# Tuning a minibinder against a DUF402 protein

The target is a DUF402 domain-containing protein, and the sequence used here may cover just one domain of it.

Target sequence: MKLTKMKRKYADRRGWRRIISSQTCKKEFMWPAFHGEAVLIQFNEIKAPLSVVYGGVRTKTVDQNYSWLQLFPTYAPQFVLTAMFNAKRRLVQCYFDVIHQVGKDENGTPWFDDLYLDLILFPNHRLYLVDEDELNEALENGIITPEMYERAWRTAHQLMLSIKNHPDHFLRLVRDLRNTFPD

Starting binder, 90 residues: NVLNLTPEETAARAAELEKQVGAIEMQFDDIMARGGSSEEDKKKFEQMFEELLALRQEAIKSGLADSKVSDQIIDLALQTYLAYLPLRDQ

A model of the two together, with the target as the first chain:
């Protein structure tokens, strides 16, 4: 059985019913700040706020005037980093999607195929790895190959080691990049 | 396969890419063994990123996007990127 589908996510979050109105802005970055594309989505109007719970802590990630900065590193097509900012432009959390591949649609909007594993990094350096069971189920059901399964774990492991060794690096990076976008 | 390579040509291309990736991996290992953090080391990492990107594109054009050598290129690129990021702040 060949891999037929994984969830594909677009940087403009098209099809997300929670969003009544949003704006996107895309920038390309070169060394030394960051090498890749960043897509900022600003949530102008939302049907209902979204909160998530990790480690027993509730965190609101979507509401009026929240924004998500999505980083697509050119050299590392194995993950996408989504930095979530509240209405006061304070970083709420960093969400790392482990991915199978990345591309662009005909309008230049980035998309990626989700490879199940996610890392969630908070400003206080709490770090969570989630959805391991979904990755295991995908392998068992033949949705992904053993090679894809091992790549997902290598990526997650490399990210966890990098974050543990330099816990403020990604936090500073996403804050600096957010400040280059309009209010 | 954008280049429309025969199976023999594809295998030869894969072997050539493996040799090139291996040379970059040796360079990476040498820098890391020295605890590399100089401005010259930062520039070496930047050059290695560009080389790995080019090798990845070559692999894709050769019908090798899902190959082991393409995985080697991608893995080394991630390692290099993550090693470079802390040096950016210096």
């Amino acid at each position: 059985m060949k891999l037929t589908k994984m969830k594909r996510k677009y940087a403009d979050r098209r099809g997300w019913r929670r969003i009544i109105s949003s704006q996107t802005c895309k920038k390309e970055f070169m060394w030394p700040a960051f090498h890749g594309e960043a897509v900022l989505i600003q949530f102008n109007e939302i049907k209902a706020p979204l909160s998530v719970v990790y480690g027993g802590v509730r965190t609101k990630t979507v509401d009026q005037n929240y924004s998500w900065l999505q980083l697509f590193p050119t050299y590392a097509p194995q993950f996408v980093l989504t930095a979530m900012f509240n209405a006061k432009r304070r970083l709420v959390q960093c969400y790392f999607d482990v991915i199978h591949q990345v591309g662009k649609d005909e309008n230049g909007t980035p998309w990626f195929d989700d490879l199940y594993l996610d890392l969630i990094l908070f400003p206080n350096h709490r770090l969570y790895l989630v959805d391991e069971d979904e990755l295991n189920e995908a392998l068992e059901n033949g949705i992904i190959t053993p090679e894809m399964y091992e790549r997902a774990w290598r990526t997650a492991h490399q990210l966890m080691l990098s974050i543990k060794n330099h816990p403020d690096h990604f936090l500073r990076l996403v804050r600096d990049l957010r400040n280059t976008f309009p209010d | 396969n954008v280049l429309n390579l025969t199976p023999e040509e594809t295998a030869a291309r894969a072997a050539e890419l493996e040799k090139q990736v291996g040379a970059i991996e040796m360079q990476f290992d040498d820098i890391m063994a020295r605890g590399g953090s100089s401005e010259e080391d930062k520039k070496k990492f930047e050059q290695m990123f560009e080389e790995l990107l080019a090798l990845r594109q070559e692999a894709i054009k050769s019908g090798l996007a899902d190959s082991k050598v393409s995985d080697q290129i991608i893995d080394l690129a991630l390692q290099t990127y993550l090693a470079y990021l802390p040096l950016r702040d210096q």

The site on the target combines loops around A33 and Y75, strand residues such as F79, and a helical surface running from R151 to R172. The binder meets it with its second and third helices. All structures and binding effects here are computed estimates, and none has been tested experimentally.

Each mutant is compared with the baseline, meaning the best design so far.

## A77I + L82Y

When introduced into this binder, A77I + L82Y is predicted to impair binding severely. In the baseline, A77 on helix 3 rests against the target's Y75, while binder L82 sits among the target's Q158, S162 and F170. The mutant has no reliable bound position. Crowding by a larger side chain is plausible, but the pair does not separate the two changes.

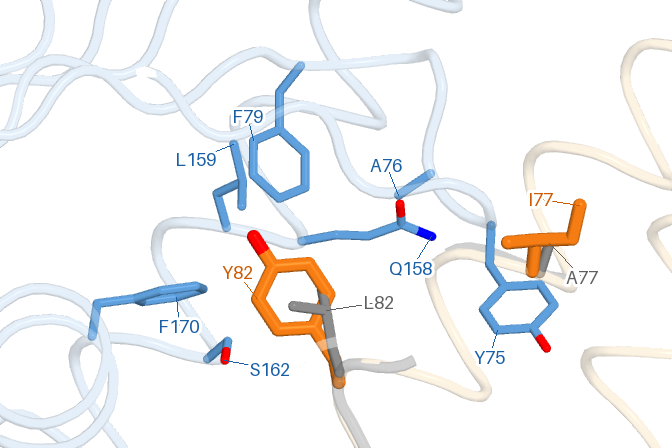
A77I + L82Y overlaid on the baseline pose, with old side chains gray, new ones orange, and target residues including Y75, Q158 and F170 blue. These views use one predicted model apiece and draw its polar contacts as dashes; the text follows the consensus of the predictions, so the two can differ.

## E50D

In the model, E50D leaves the binder about as sticky toward the target as before. E50 on helix 2 hydrogen-bonds to the target's Y75. Aspartate keeps the charge but is one carbon shorter and makes no lasting contact, suggesting that this bond contributes little. The baseline keeps E50.

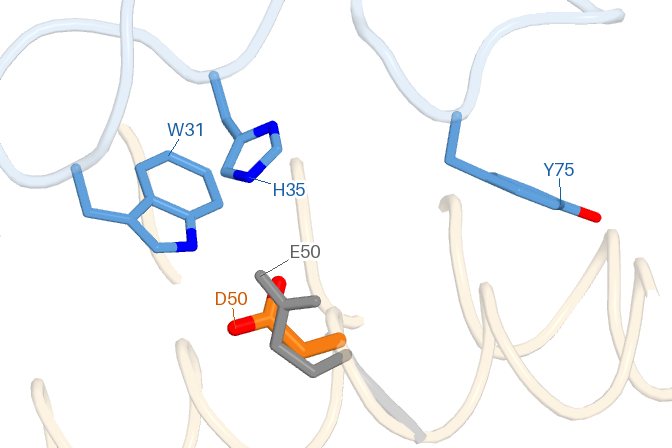
E50D beside target residues W31, H35 and Y75.

## L85H

The prediction for L85H: strongly affinity-reducing. L85 on helix 3 lies against the rings of the target's H169 and F170. With histidine there, the binder cannot be placed with confidence. A polar ring is probably a poor substitute for leucine on this aromatic patch.

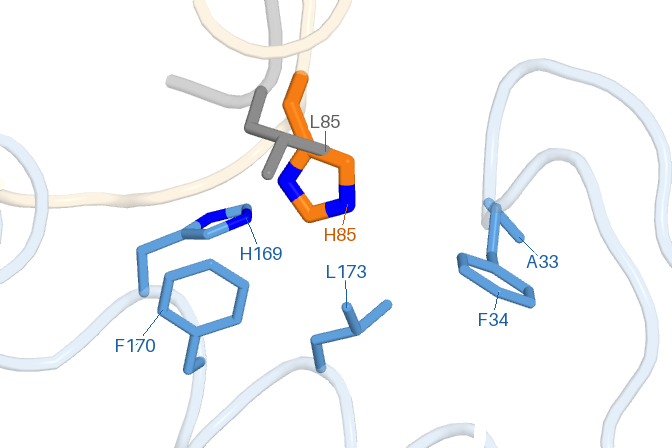
L85H overlaid on the baseline pose near target residues H169, F170 and L173.

## Y81E

Introducing Y81E is expected to weaken binding greatly. Y81 on helix 3 nestles among the target's W31, F34 and P73, and the mutant finds no convincing way to dock. Glutamate likely sacrifices the ring's broad packing surface while putting a charge in nonpolar surroundings.

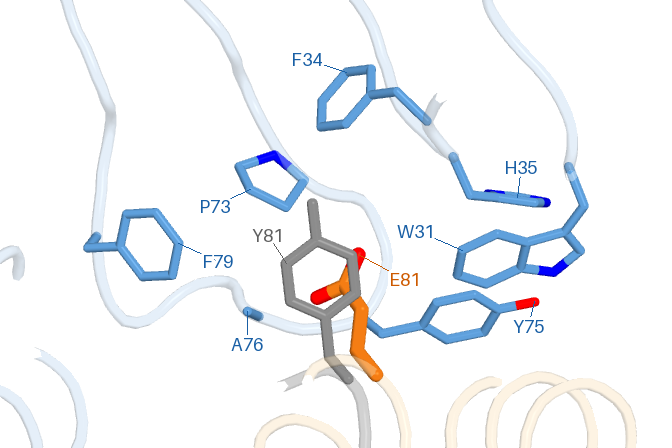
Y81E overlaid on the baseline pose among target residues W31, F34 and P73.

## E46F + F49I

As modelled, E46F + F49I makes the binder neither noticeably more nor less sticky. Both original helix 2 residues touch the target's W31, and F49 also meets target Y75. Afterward, F46 lies against the target's P32 and Y75, while I49 keeps only Y75.

Binder Y81 shifts from the target's W31 toward its A33 backbone, Y75 and A76, while binder I74 and A77 lose some packing. Gains and losses appear to cancel, and neither change is kept.

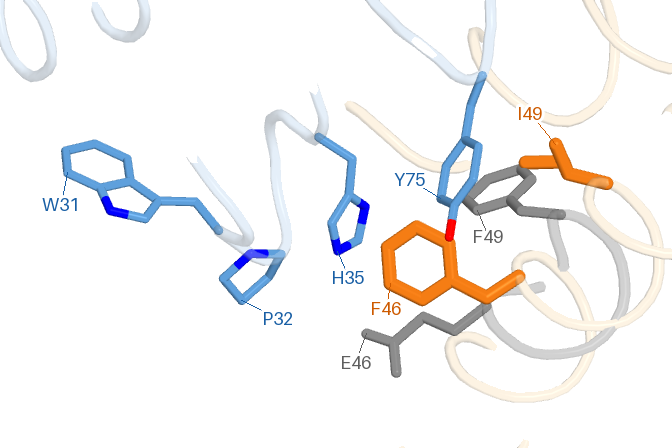
E46F + F49I with target residues W31, P32 and Y75.

## D75P

The computed verdict on D75P: a large loss of affinity. The binder's D75 forms a salt bridge with the target's R154, and the mutant has no dependable bound arrangement. Proline removes the charge and lacks the backbone hydrogen that helices rely on, so it may also distort helix 3.

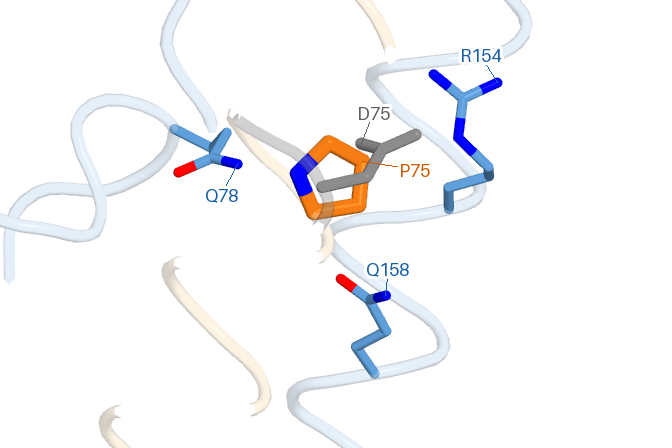
D75P overlaid on the baseline pose near target residues Q78, R154 and Q158.

## D66E

In this binder, D66E is predicted to improve binding. Position 66 lies in a binder loop, where neither aspartate nor glutamate makes a consistent target contact in this comparison. Elsewhere, binder L85 picks up packing against the target's W31, but the contacts do not clearly explain the gain. D66E joins the baseline.

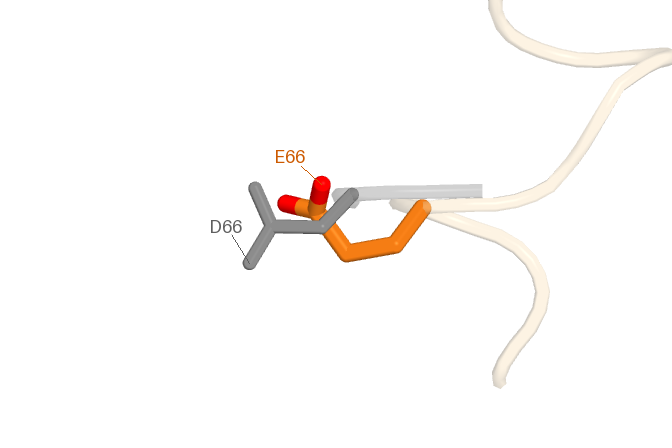
D66E, with no target residue close enough to be drawn.

## L82F

L82F renders the modelled binder far less sticky. Leucine at this helix 3 position touches the target's Q158, L159 and S162, and phenylalanine reaches its F79 and F170 as well. However, binder Y81 loses its hydrogen bond to the target's H35 backbone and its packing against P73, while binder L85 leaves target W31. The ring may wedge the helix out of place, so touching more residues need not mean fitting better.

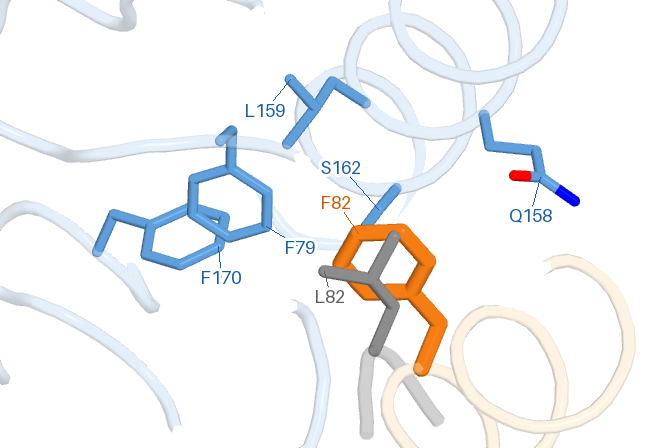
L82F among target residues F79, Q158, L159, S162 and F170.

## Q57V + Y84M

The prediction for Q57V + Y84M: sharply lower affinity. Q57 on helix 2 only grazes the target's Y75, while Y84 on helix 3 leans on the target's W31. No trustworthy complex emerges for the mutant. Losing the aromatic contact could matter, as could valine's poor fit to helical backbones, but neither change is tested alone.

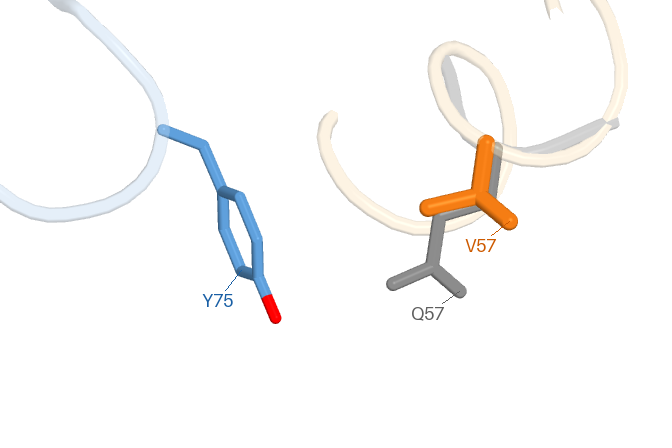
Q57V overlaid on the baseline pose beside target residue Y75.

## P86R

Placed in this binder, P86R is expected to impair binding heavily. P86, late in helix 3, tucks against the target's H166 and H169. With arginine, the binder's placement becomes uncertain. A long, charged side chain may be hard to accommodate where a compact ring sits.

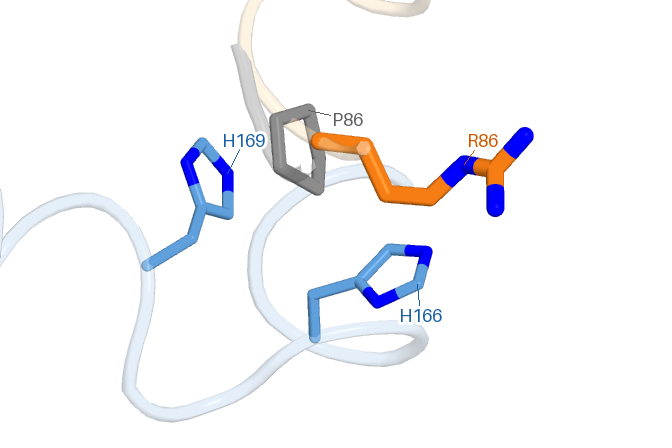
P86R overlaid on the baseline pose beside target residues H166 and H169.

## Y81N

In the model, Y81N makes the binder much less sticky. The baseline's Y81 contacts the target's W31, F34, H35 and P73 and hydrogen-bonds to the H35 backbone. The mutant settles into no clear binding mode. Since neutral asparagine fares badly just as glutamate does, the missing ring is a likelier common cause than charge.

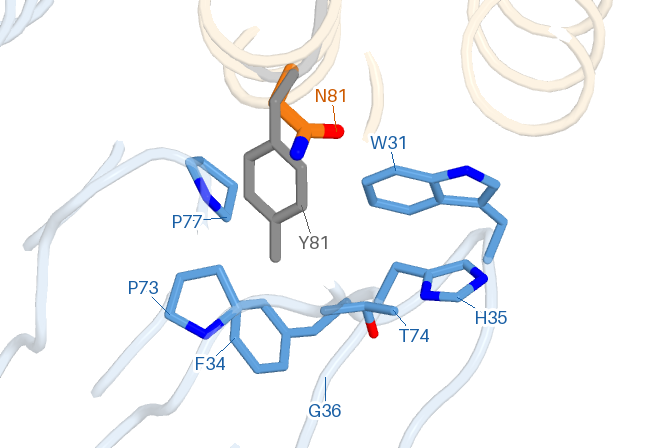
Y81N overlaid on the baseline pose among target residues W31, F34, H35 and P73.

## L78Y

The computed effect of L78Y: strongly affinity-reducing. L78 on helix 3 fits between the target's F79, T155 and Q158, and the mutant cannot be docked reliably. Tyrosine's rigid ring and polar tip are probably too much for a space that suits leucine.

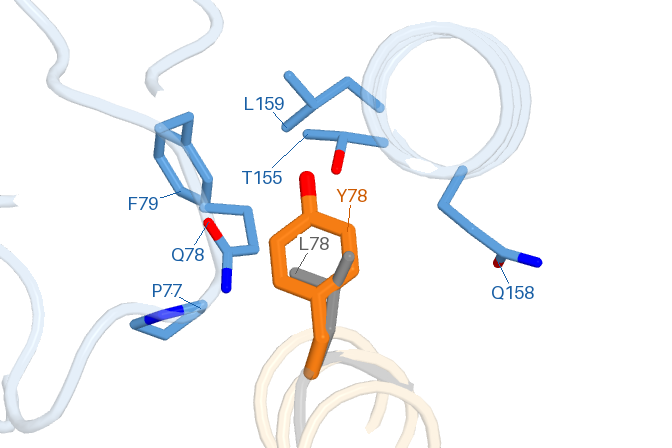
L78Y overlaid on the baseline pose near target residues F79, T155 and Q158.

## E46K

Once introduced, E46K is predicted to weaken binding drastically. Both glutamate and lysine at this helix 2 position rest against the target's W31. Farther away, binder R88 loses a salt bridge to the target's D176 and gains contact with its A33. Charge reversal may play a part, but the local contacts do not account for so large a drop.

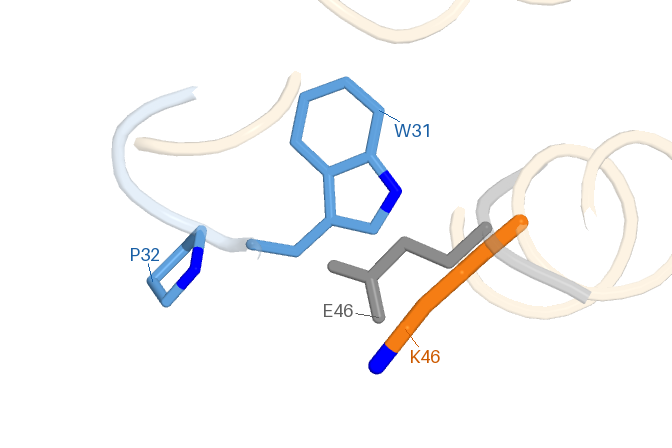
E46K beside target residues W31 and P32.

## P86A

P86A leaves the binder less sticky in the model. Alanine keeps proline's contact with the target's H166 but loses H169. Binder L85 also parts from that histidine, although binder D75 gains packing against target R154. Together with P86R, this suggests that proline's particular shape helps seat the end of helix 3.

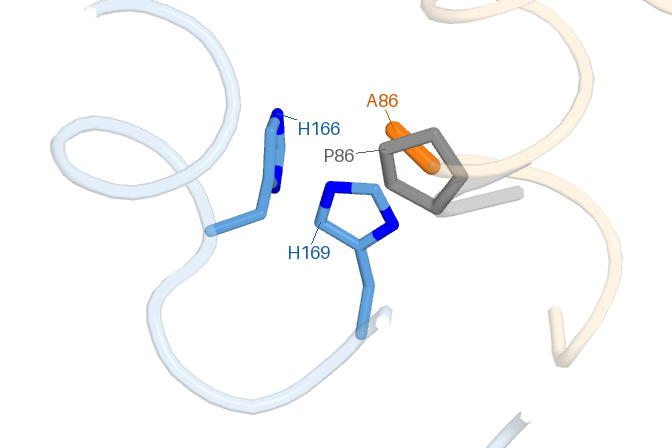
P86A beside target residues H166 and H169.

## F49L + A77M

The prediction for F49L + A77M: affinity-enhancing. On helix 2, F49 touches the target's W31 and H35, whereas L49 meets its Y75. On helix 3, A77 has no stable contact in this baseline, but M77 reaches the target's Y75 and P77.

Binder R56 now meets target P77, binder L82 meets target F170, and binder Y81 hydrogen-bonds to the target's A33 backbone. In exchange, binder E46 and Y81 leave target W31, and Y81 also leaves target F34. Nonpolar packing around the target's Y75 loop may outweigh those losses, though neither change can take sole credit. Both join D66E in the baseline.

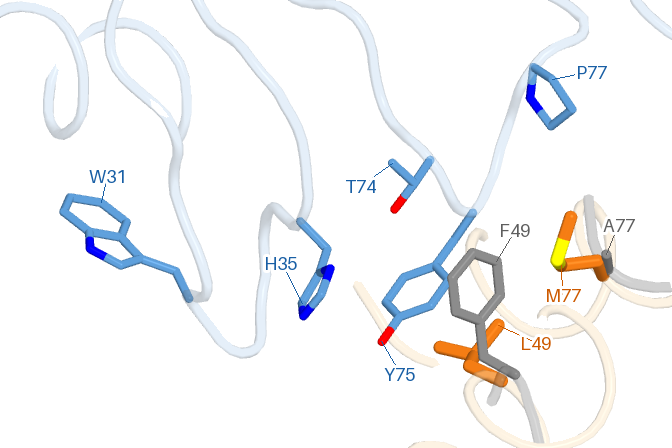
F49L + A77M with target residues W31, H35, Y75 and P77.

## R88L

Added to this binder, R88L is expected to improve binding. R88 on helix 3 touches the target's A33 and L173 and forms a salt bridge with its D176. Leucine instead lies against the target's P32 and A33. Hydrogen bonds appear from binder E66 to target H100 and from binder D89 to target H169, while binder Y84 loses contact with target P32. Compact nonpolar packing may be worth more here than the salt bridge. R88L is kept.

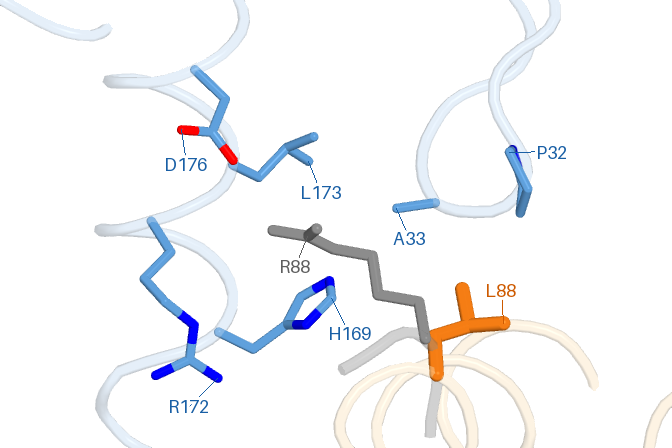
R88L with target residues P32, A33, L173 and D176.

## The resulting design

The best design overall is F49L + D66E + A77M + R88L. It is predicted to bind far better than the start, and its interface is modelled with confidence.

Final sequence: NVLNLTPEETAARAAELEKQVGAIEMQFDDIMARGGSSEEDKKKFEQMLEELLALRQEAIKSGLAESKVSDQIIDLMLQTYLAYLPLLDQ

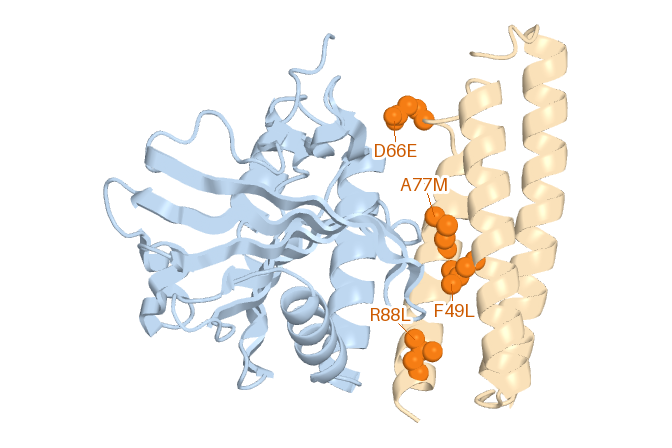
The whole final complex, with the target pale blue, the binder pale orange, and side chains that differ from the start as orange spheres.

## What this target wants from a binder

The predictions favor a largely nonpolar face on helix 3. Binder L78 and L82 fit the surface around the target's F79 and Q158, Y81 supplies a ring and a hydrogen bond, and binder L85 and P86 cover the target's H166, H169 and F170. Alongside these, the models favor the binder's L49 and M77 together against target Y75, leucine at 88 against target P32 and A33, and glutamate at loop position 66.

Acidic binder residues D71, D75 and D89 pair with the target's R151, R154 and R172, although no mutant isolates the value of those charges. Binder E50's hydrogen bond appears dispensable.

On the binder, the predictions argue against aromatic bulk at 78 or 82, smaller polar residues at 81, histidine at 85, lysine at 46 and proline at 75. At 86, they prefer proline to either alanine or arginine.